The target is a PqqD family protein from unclassified Theionarchaea, possibly a single domain of it: MNVSDTDVFKALTELIVMSEEEDGIYLYNFNTGREYTTNNTGKEILELCGDKTVREIAEIMAERHEGDFDFVLQDVKNFFEMVLEAGFVEKGDTE

The starting binder is a nanobody of 123 residues: QVQLVESGGGLVQAGGSLRLSCTASGRTSSIKSMAWFRQAPGKERDRVSAIEWVFEFKWYHDSVKGRFTISRDNAKNTVYLQMNSLKPEDTAVYYCAASRNPNPEPPEGYDYWGQGTQVTVSS

Modelled complex:
Amino acid sequence: MNVSDTDVFKALTELIVMSEEEDGIYLYNFNTGREYTTNNTGKEILELCGDKTVREIAEIMAERHEGDFDFVLQDVKNFFEMVLEAGFVEKGDTE
Amino acid sequence: QVQLVESGGGLVQAGGSLRLSCTASGRTSSIKSMAWFRQAPGKERDRVSAIEWVFEFKWYHDSVKGRFTISRDNAKNTVYLQMNSLKPEDTAVYYCAASRNPNPEPPEGYDYWGQGTQVTVSS
């Protein structure tokens, strides 16, 4: 599965549990039994998704964390590849 | 050119705990994930736990969930495996592995391997 700059992702809220943890967020998918925990940076990306493109999220994250945009963009793409593959998000409508 | 050095193995009674450490050195900027594998005599090398480097996505084999915890020291290029409530069936050589892929296929997707550390759990 490929993630592009213009993709918008939404959490599969009807199929998953998302539970805030002290150091991030816990994710569980009822259909697959897949279970992940991610850190506060991953939690932040999940909070930003739903109505923003991958590129917009990367712009926000690079500014907040004073990071190189191209590296941050690749990290955000890798993030969505993992959560898409694990069944925690789906592609939404392009914005 | 990444070197992985494990430590923390040893002999422990059933129900006890051990903490394994794995420190990476060399071209560590290429590392995107790390994992612990184990291999008991006559068995295949199995992935026990893994951690993705940036977002710290963590994975555990079903046989260790709730007992083992993988973690990372942000300052040290080091991952840990805290092993609690140890059982004799946890006896194995534990290997640290690292990958340039954030979600590698085990074991073939792991590019670098340590020499292993023995964990022995006596009844």

The site comprises a target strand (Y36 to T38), the loop residue N39, and a helical surface that includes T41, I45, D75, N78, F79 and M82. The binder meets it mainly through CDR2, with help from CDR3. Residues are numbered sequentially along each chain, without an antibody numbering scheme. All structures and binding outcomes here are computational estimates, and none has been measured.

The first variant combines V54I and E56R in CDR2 with P102I in CDR3. V54 touches target D75 and hydrogen-bonds through its backbone to N39, while E56 lies against target N39 and P102 against N78. The variant is a poorer predicted binder than the start. It has no reliable placement on the target, so the loss cannot be traced to one substitution.

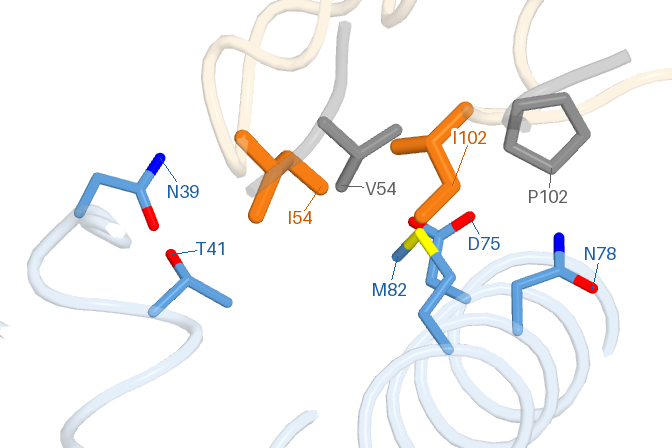
V54I and P102I near target N39, D75 and N78, with old side chains in gray, new ones in orange and target residues in blue. Only one of the repeated predictions is pictured each time, with dashes for its possible hydrogen bonds; the text counts only contacts that most of the models share.

F57V shrinks a CDR2 side chain that rests against target Y36, T38, F79, M82 and V83. The substitution is predicted to be beneficial, and this becomes the best design so far. Valine keeps Y36, F79 and M82 while giving up T38 and V83. A compact hydrophobic group may fit here more easily than a ring, and its β-branching may suit the extended backbone beside the target strand.

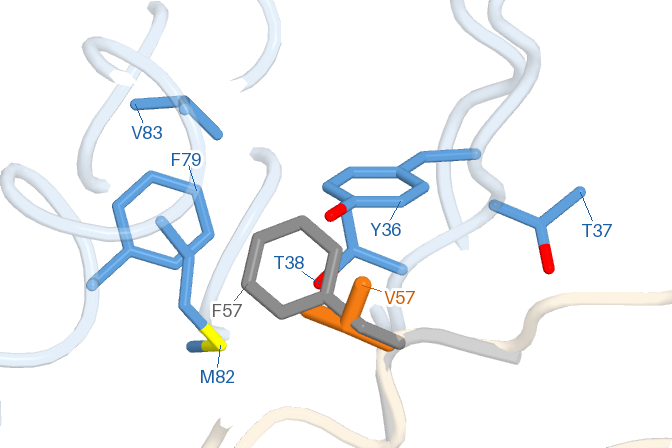
F57V among target Y36, T38, F79, M82 and V83.

With V57 in place, the next variant makes E52Q, V54E and V57I. E52 touches target M82, V54 meets N39 and D75, and V57 contacts Y36, F79 and M82. It scores below the best design so far, and its binding geometry is uncertain. A glutamate near target D75 could be repelled, although the other substitutions may also contribute.

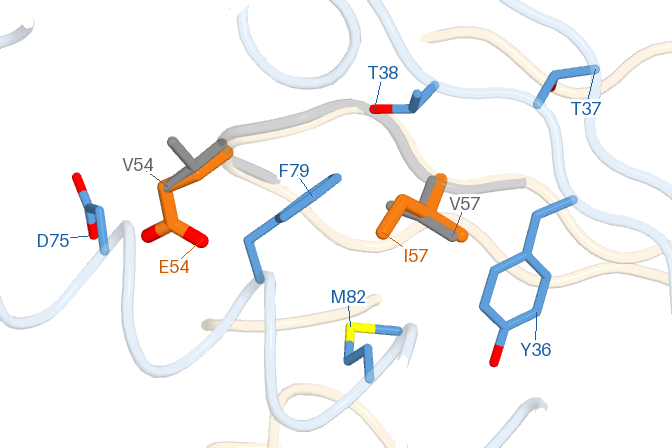
V57I and V54E with target Y36, D75, F79 and M82.

F55T replaces a CDR2 ring that lies against target T41, I45, D75 and F79, at a position whose backbone hydrogen-bonds to T38 and N39. This is expected to reduce affinity greatly. No dependable model of the complex emerges, but threonine is probably too short and polar to fill the ring's space.

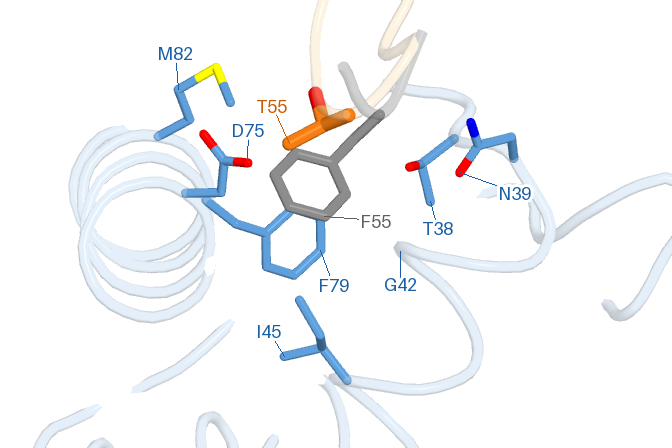
F55T overlaid on the earlier design's pose, near target T38, N39, I45 and F79.

E52S, K58A and P102V come together. E52 contacts target M82, P102 contacts N78, and K58 pairs backbone to backbone with T37. The result is a much poorer predicted binder, with no settled position on the target. Shortening E52 or losing proline's constraint on CDR3 might matter, but neither is tested alone.

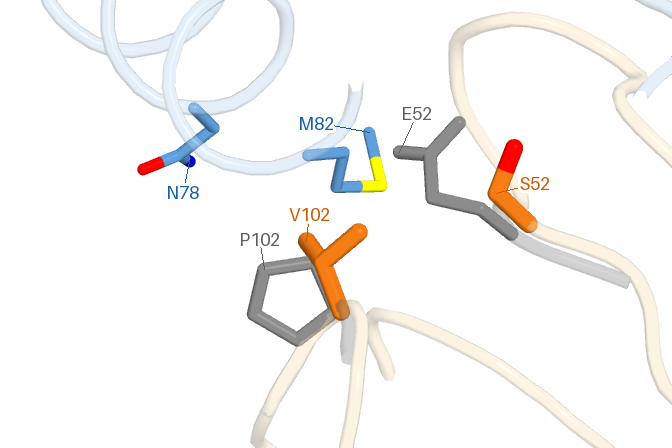
P102V and E52S overlaid on the earlier design's pose, beside target N78 and M82.

Next are F55I, E56F and N103L. F55 sits among target T41, I45, D75 and F79, and E56 touches N39. In CDR3, N103 contacts target M82 and, in this model, hydrogen-bonds to E85. The set is predicted to be strongly deleterious, and the complex cannot be modelled with confidence. Isoleucine lacks the ring's broad face and leucine cannot make the side-chain hydrogen bond, so several causes are plausible.

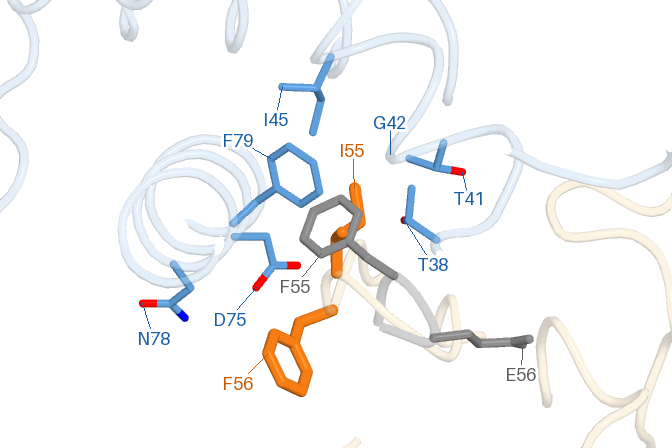
F55I and E56F with target T38, T41, I45, N78 and F79.

F55W enlarges the ring that contacts target T41, I45, D75 and F79. The variant is inferior by the score. Tryptophan nevertheless keeps those contacts and the backbone bonds, reaches target G42 and V76, and adds a hydrogen bond to the backbone of D75. The contacts do not explain the loss, though the larger ring may be a strained fit.

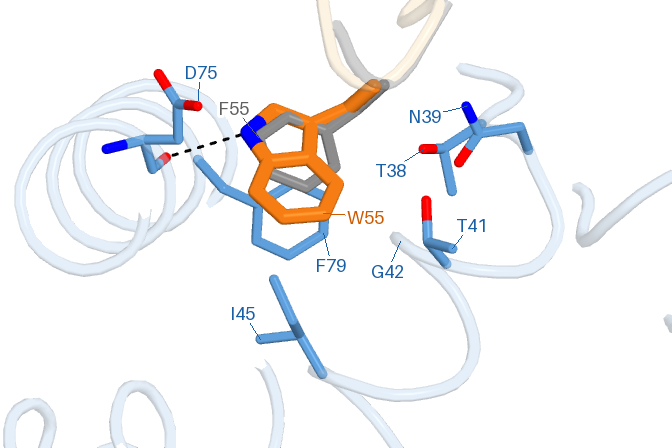
F55W among target N39, T41, G42, I45, D75 and F79.

Another variant combines E52G, F55Q and K58R, changing the residue on target M82, the ring against I45 and F79, and the backbone partner of T37. It scores far below the best design so far and finds no trustworthy placement. Losing the ring is a likely contributor, given F55T, but glycine could also loosen CDR2.

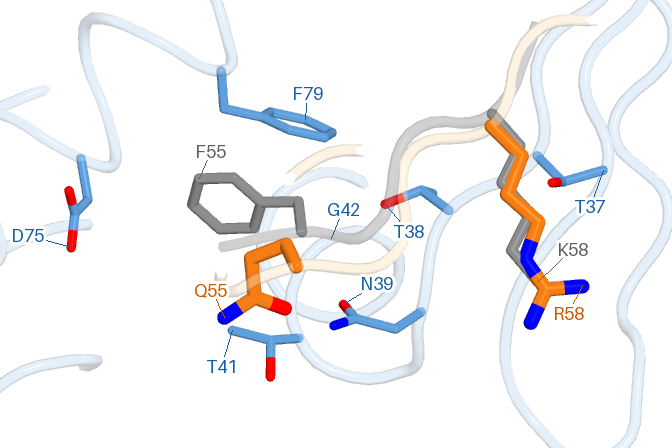
F55Q and K58R overlaid on the earlier design's pose, near target T37, N39, T41 and F79.

F55S puts a small hydroxyl-bearing side chain where the ring meets target T41, I45, D75 and F79. A large drop in affinity is predicted. The binder's position is again unresolved, and as with threonine, the likely problem is hydrophobic surface left unfilled.

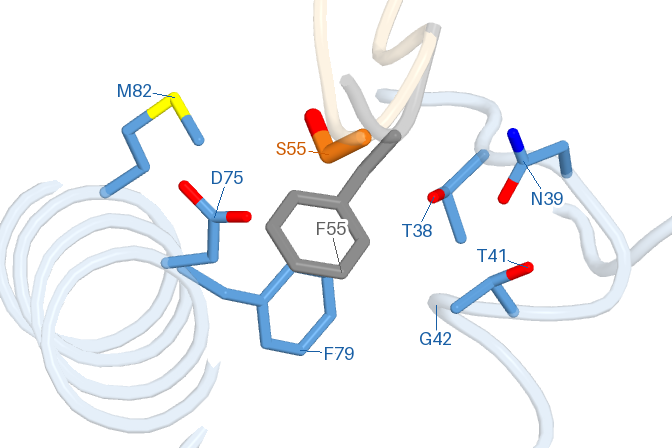
F55S overlaid on the earlier design's pose, near target N39, T41, D75 and F79.

V57P and K58L alter neighbors in CDR2: V57 contacts target Y36, F79 and M82, and K58 bonds to the backbone of T37. The pair is far inferior by the score, with no reliable complex to inspect. Proline restricts the backbone and lacks an amide hydrogen, so it may disturb the adjacent strand pairing, although its effect is not isolated.

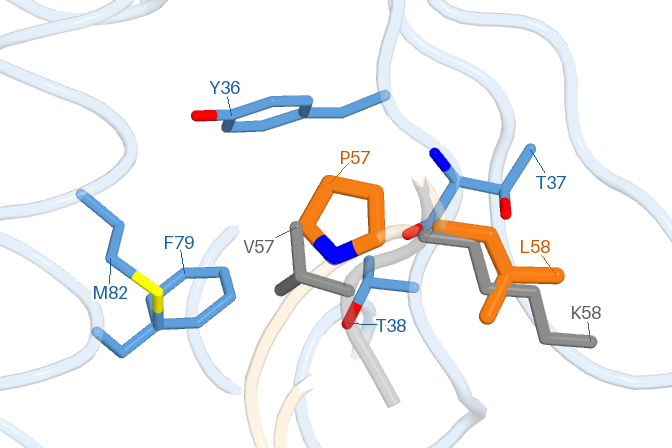
V57P and K58L overlaid on the earlier design's pose, beside target Y36, T37, F79 and M82.

W53L and K58I follow, both in CDR2. W53 makes no consistent contact with the target, and K58 has its backbone bond to T37. This variant is a better predicted binder, and both substitutions are carried forward. L53 still has no lasting contact and I58 keeps the same bond, so the contacts do not account for the gain. Isoleucine's preference for strands could help, as could an effect of L53 on loop shape.

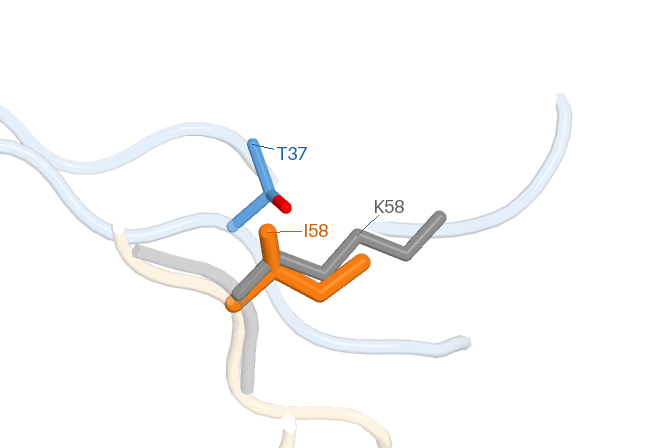
K58I beside target T37.

V54T adds a hydroxyl to a side chain that touches target D75, at a position whose backbone bonds to N39. It is predicted to be neutral and is not kept. Threonine preserves both interactions, probably because it closely matches valine's shape.

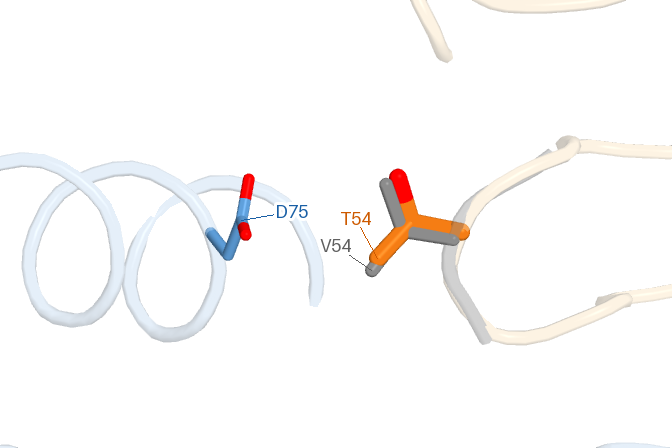
V54T beside target D75.

R100L removes a positive charge from a CDR3 position with no persistent target contact. The variant scores level with the best design so far, which stays unchanged. Leucine does not engage the target either, consistent with a position outside the interface.

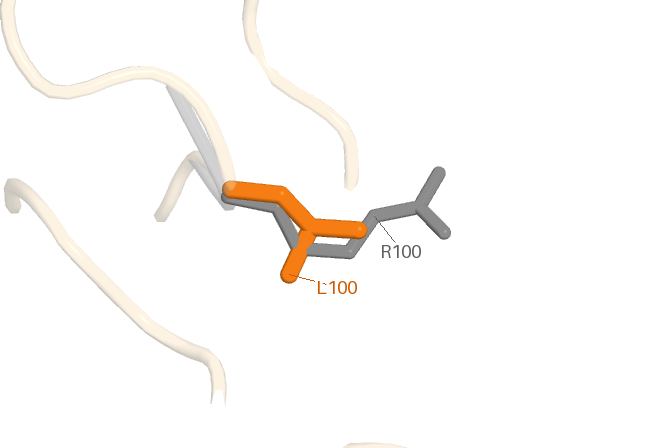
R100L, with no target residue close enough to be drawn.

V57F, I58R and P106T are made together. V57 contacts target Y36, F79 and M82, I58 pairs with T37, and P106 in CDR3 has no regular target partner. The combination is expected to reduce affinity sharply and leaves the binding mode uncertain. It restores the ring that was less favorable at 57 and a positive charge at 58, but losing the proline could matter too.

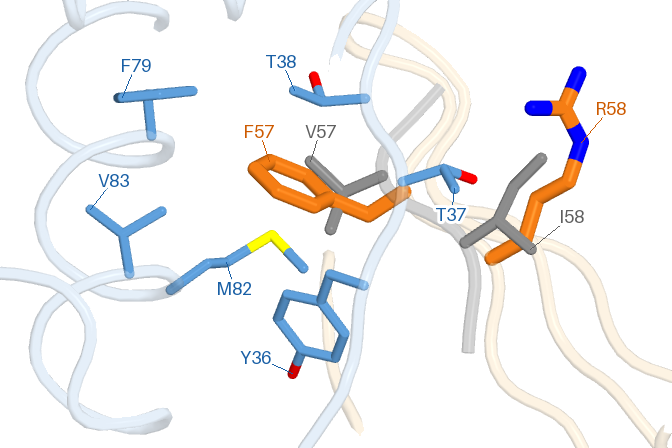
V57F and I58R with target Y36, T37, F79, M82 and V83.

E52P, V57P and N103D change residues that all touch target M82, with V57 also meeting Y36 and F79. This is a far poorer predicted binder, without a credible docked arrangement. The prolines may distort CDR2, and aspartate brings a charge toward a hydrophobic residue, but these effects cannot be separated.

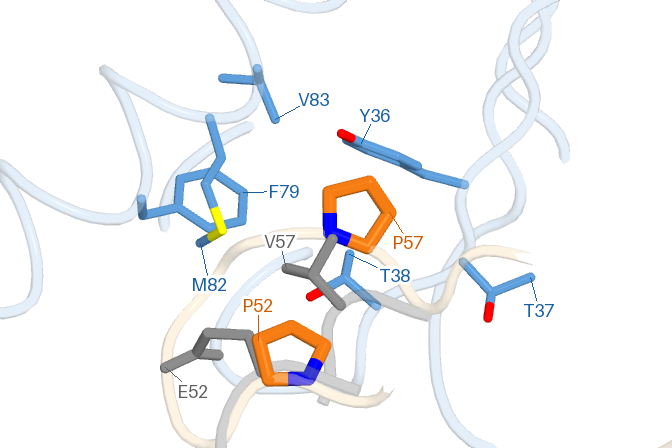
V57P and E52P overlaid on the earlier design's pose, near target Y36, F79 and M82.

F55Y adds a hydroxyl to the ring, which in the best design so far contacts target T41, G42, I45, D75 and F79. Predicted affinity is essentially unchanged, and phenylalanine stays. Tyrosine retains those contacts, the bond to target T38 and the backbone pairing with N39, although a further bond to N39 is absent. The shared six-membered ring appears to be what suits this site.

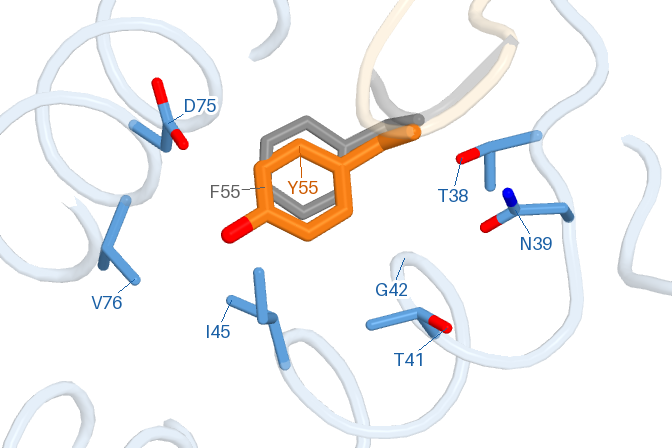
F55Y among target T38, N39, T41, G42, I45 and D75.

S33A in CDR1 is combined with R100L and E105F in CDR3. None of the original residues is in sustained contact with the target. The variant scores far above the best design so far, and all three substitutions are kept. A33 and L100 remain out of contact, but F105 now lies against target R34 and Y36, and binder P104 also reaches Y36. Framework residue D62 comes near target E35, a potentially unfavorable meeting of like charges.

An aromatic ring can lie well against both tyrosine and arginine, so F105 is a plausible source of the gain. However, it is never tested alone. R100L was neutral by itself, but it or S33A could help shape the loops in this combination.

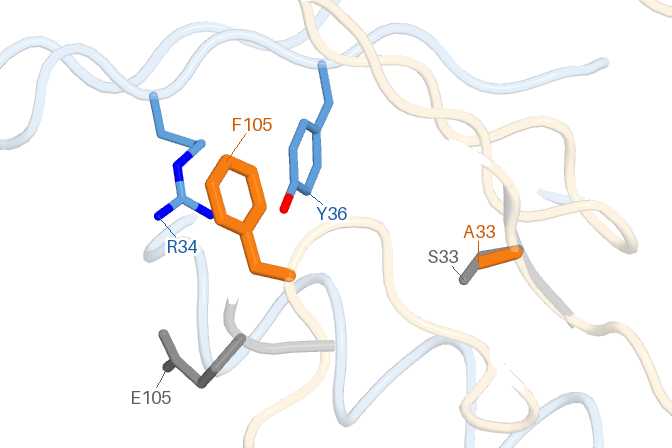
E105F and S33A with target R34 and Y36, the previous binder being overlaid on the variant's pose.

This last variant is the best design overall. It carries S33A, W53L, F57V, K58I, R100L and E105F, and is a much better predicted binder than the start, with a confidently modelled interface: QVQLVESGGGLVQAGGSLRLSCTASGRTSSIKAMAWFRQAPGKERDRVSAIELVFEVIWYHDSVKGRFTISRDNAKNTVYLQMNSLKPEDTAVYYCAASLNPNPFPPEGYDYWGQGTQVTVSS

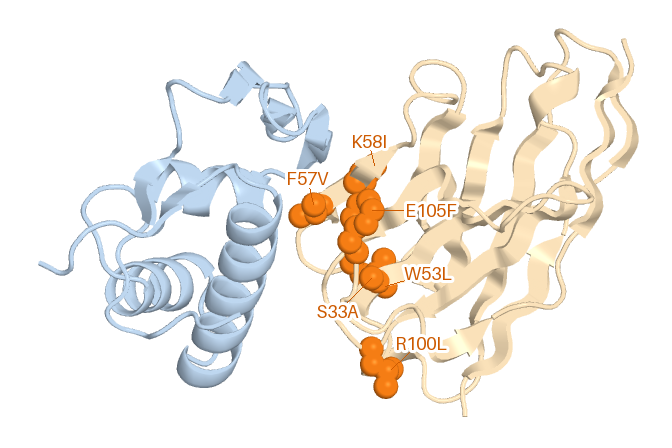
The final complex, with the target in pale blue, the binder in pale orange and side chains that differ from the start as orange spheres.

Against this target, the predictions favor a CDR2 whose backbone bonds to target T37, T38 and N39. Binder position 55 needs phenylalanine or tyrosine against target T41, I45, D75 and F79. Position 57 prefers valine to phenylalanine against target Y36, F79 and M82, and position 54 accepts valine or threonine beside D75. Leucine at 53 and isoleucine at 58 are favored as a pair.

In CDR3, the favored design keeps P102 on target N78 and N103 on M82, and extends over R34 and Y36 with F105, supported by P104. Binder W59 also contacts target Y36, E52 and E56 touch M82 and N39 respectively, and framework K65 forms a salt bridge with target E35.

The predictions argue most clearly against small polar residues at 55, and less strongly against tryptophan there, despite its extra contacts. Proline at 57 and replacements of E52 or P102 also call for caution, although they were tried only alongside other substitutions.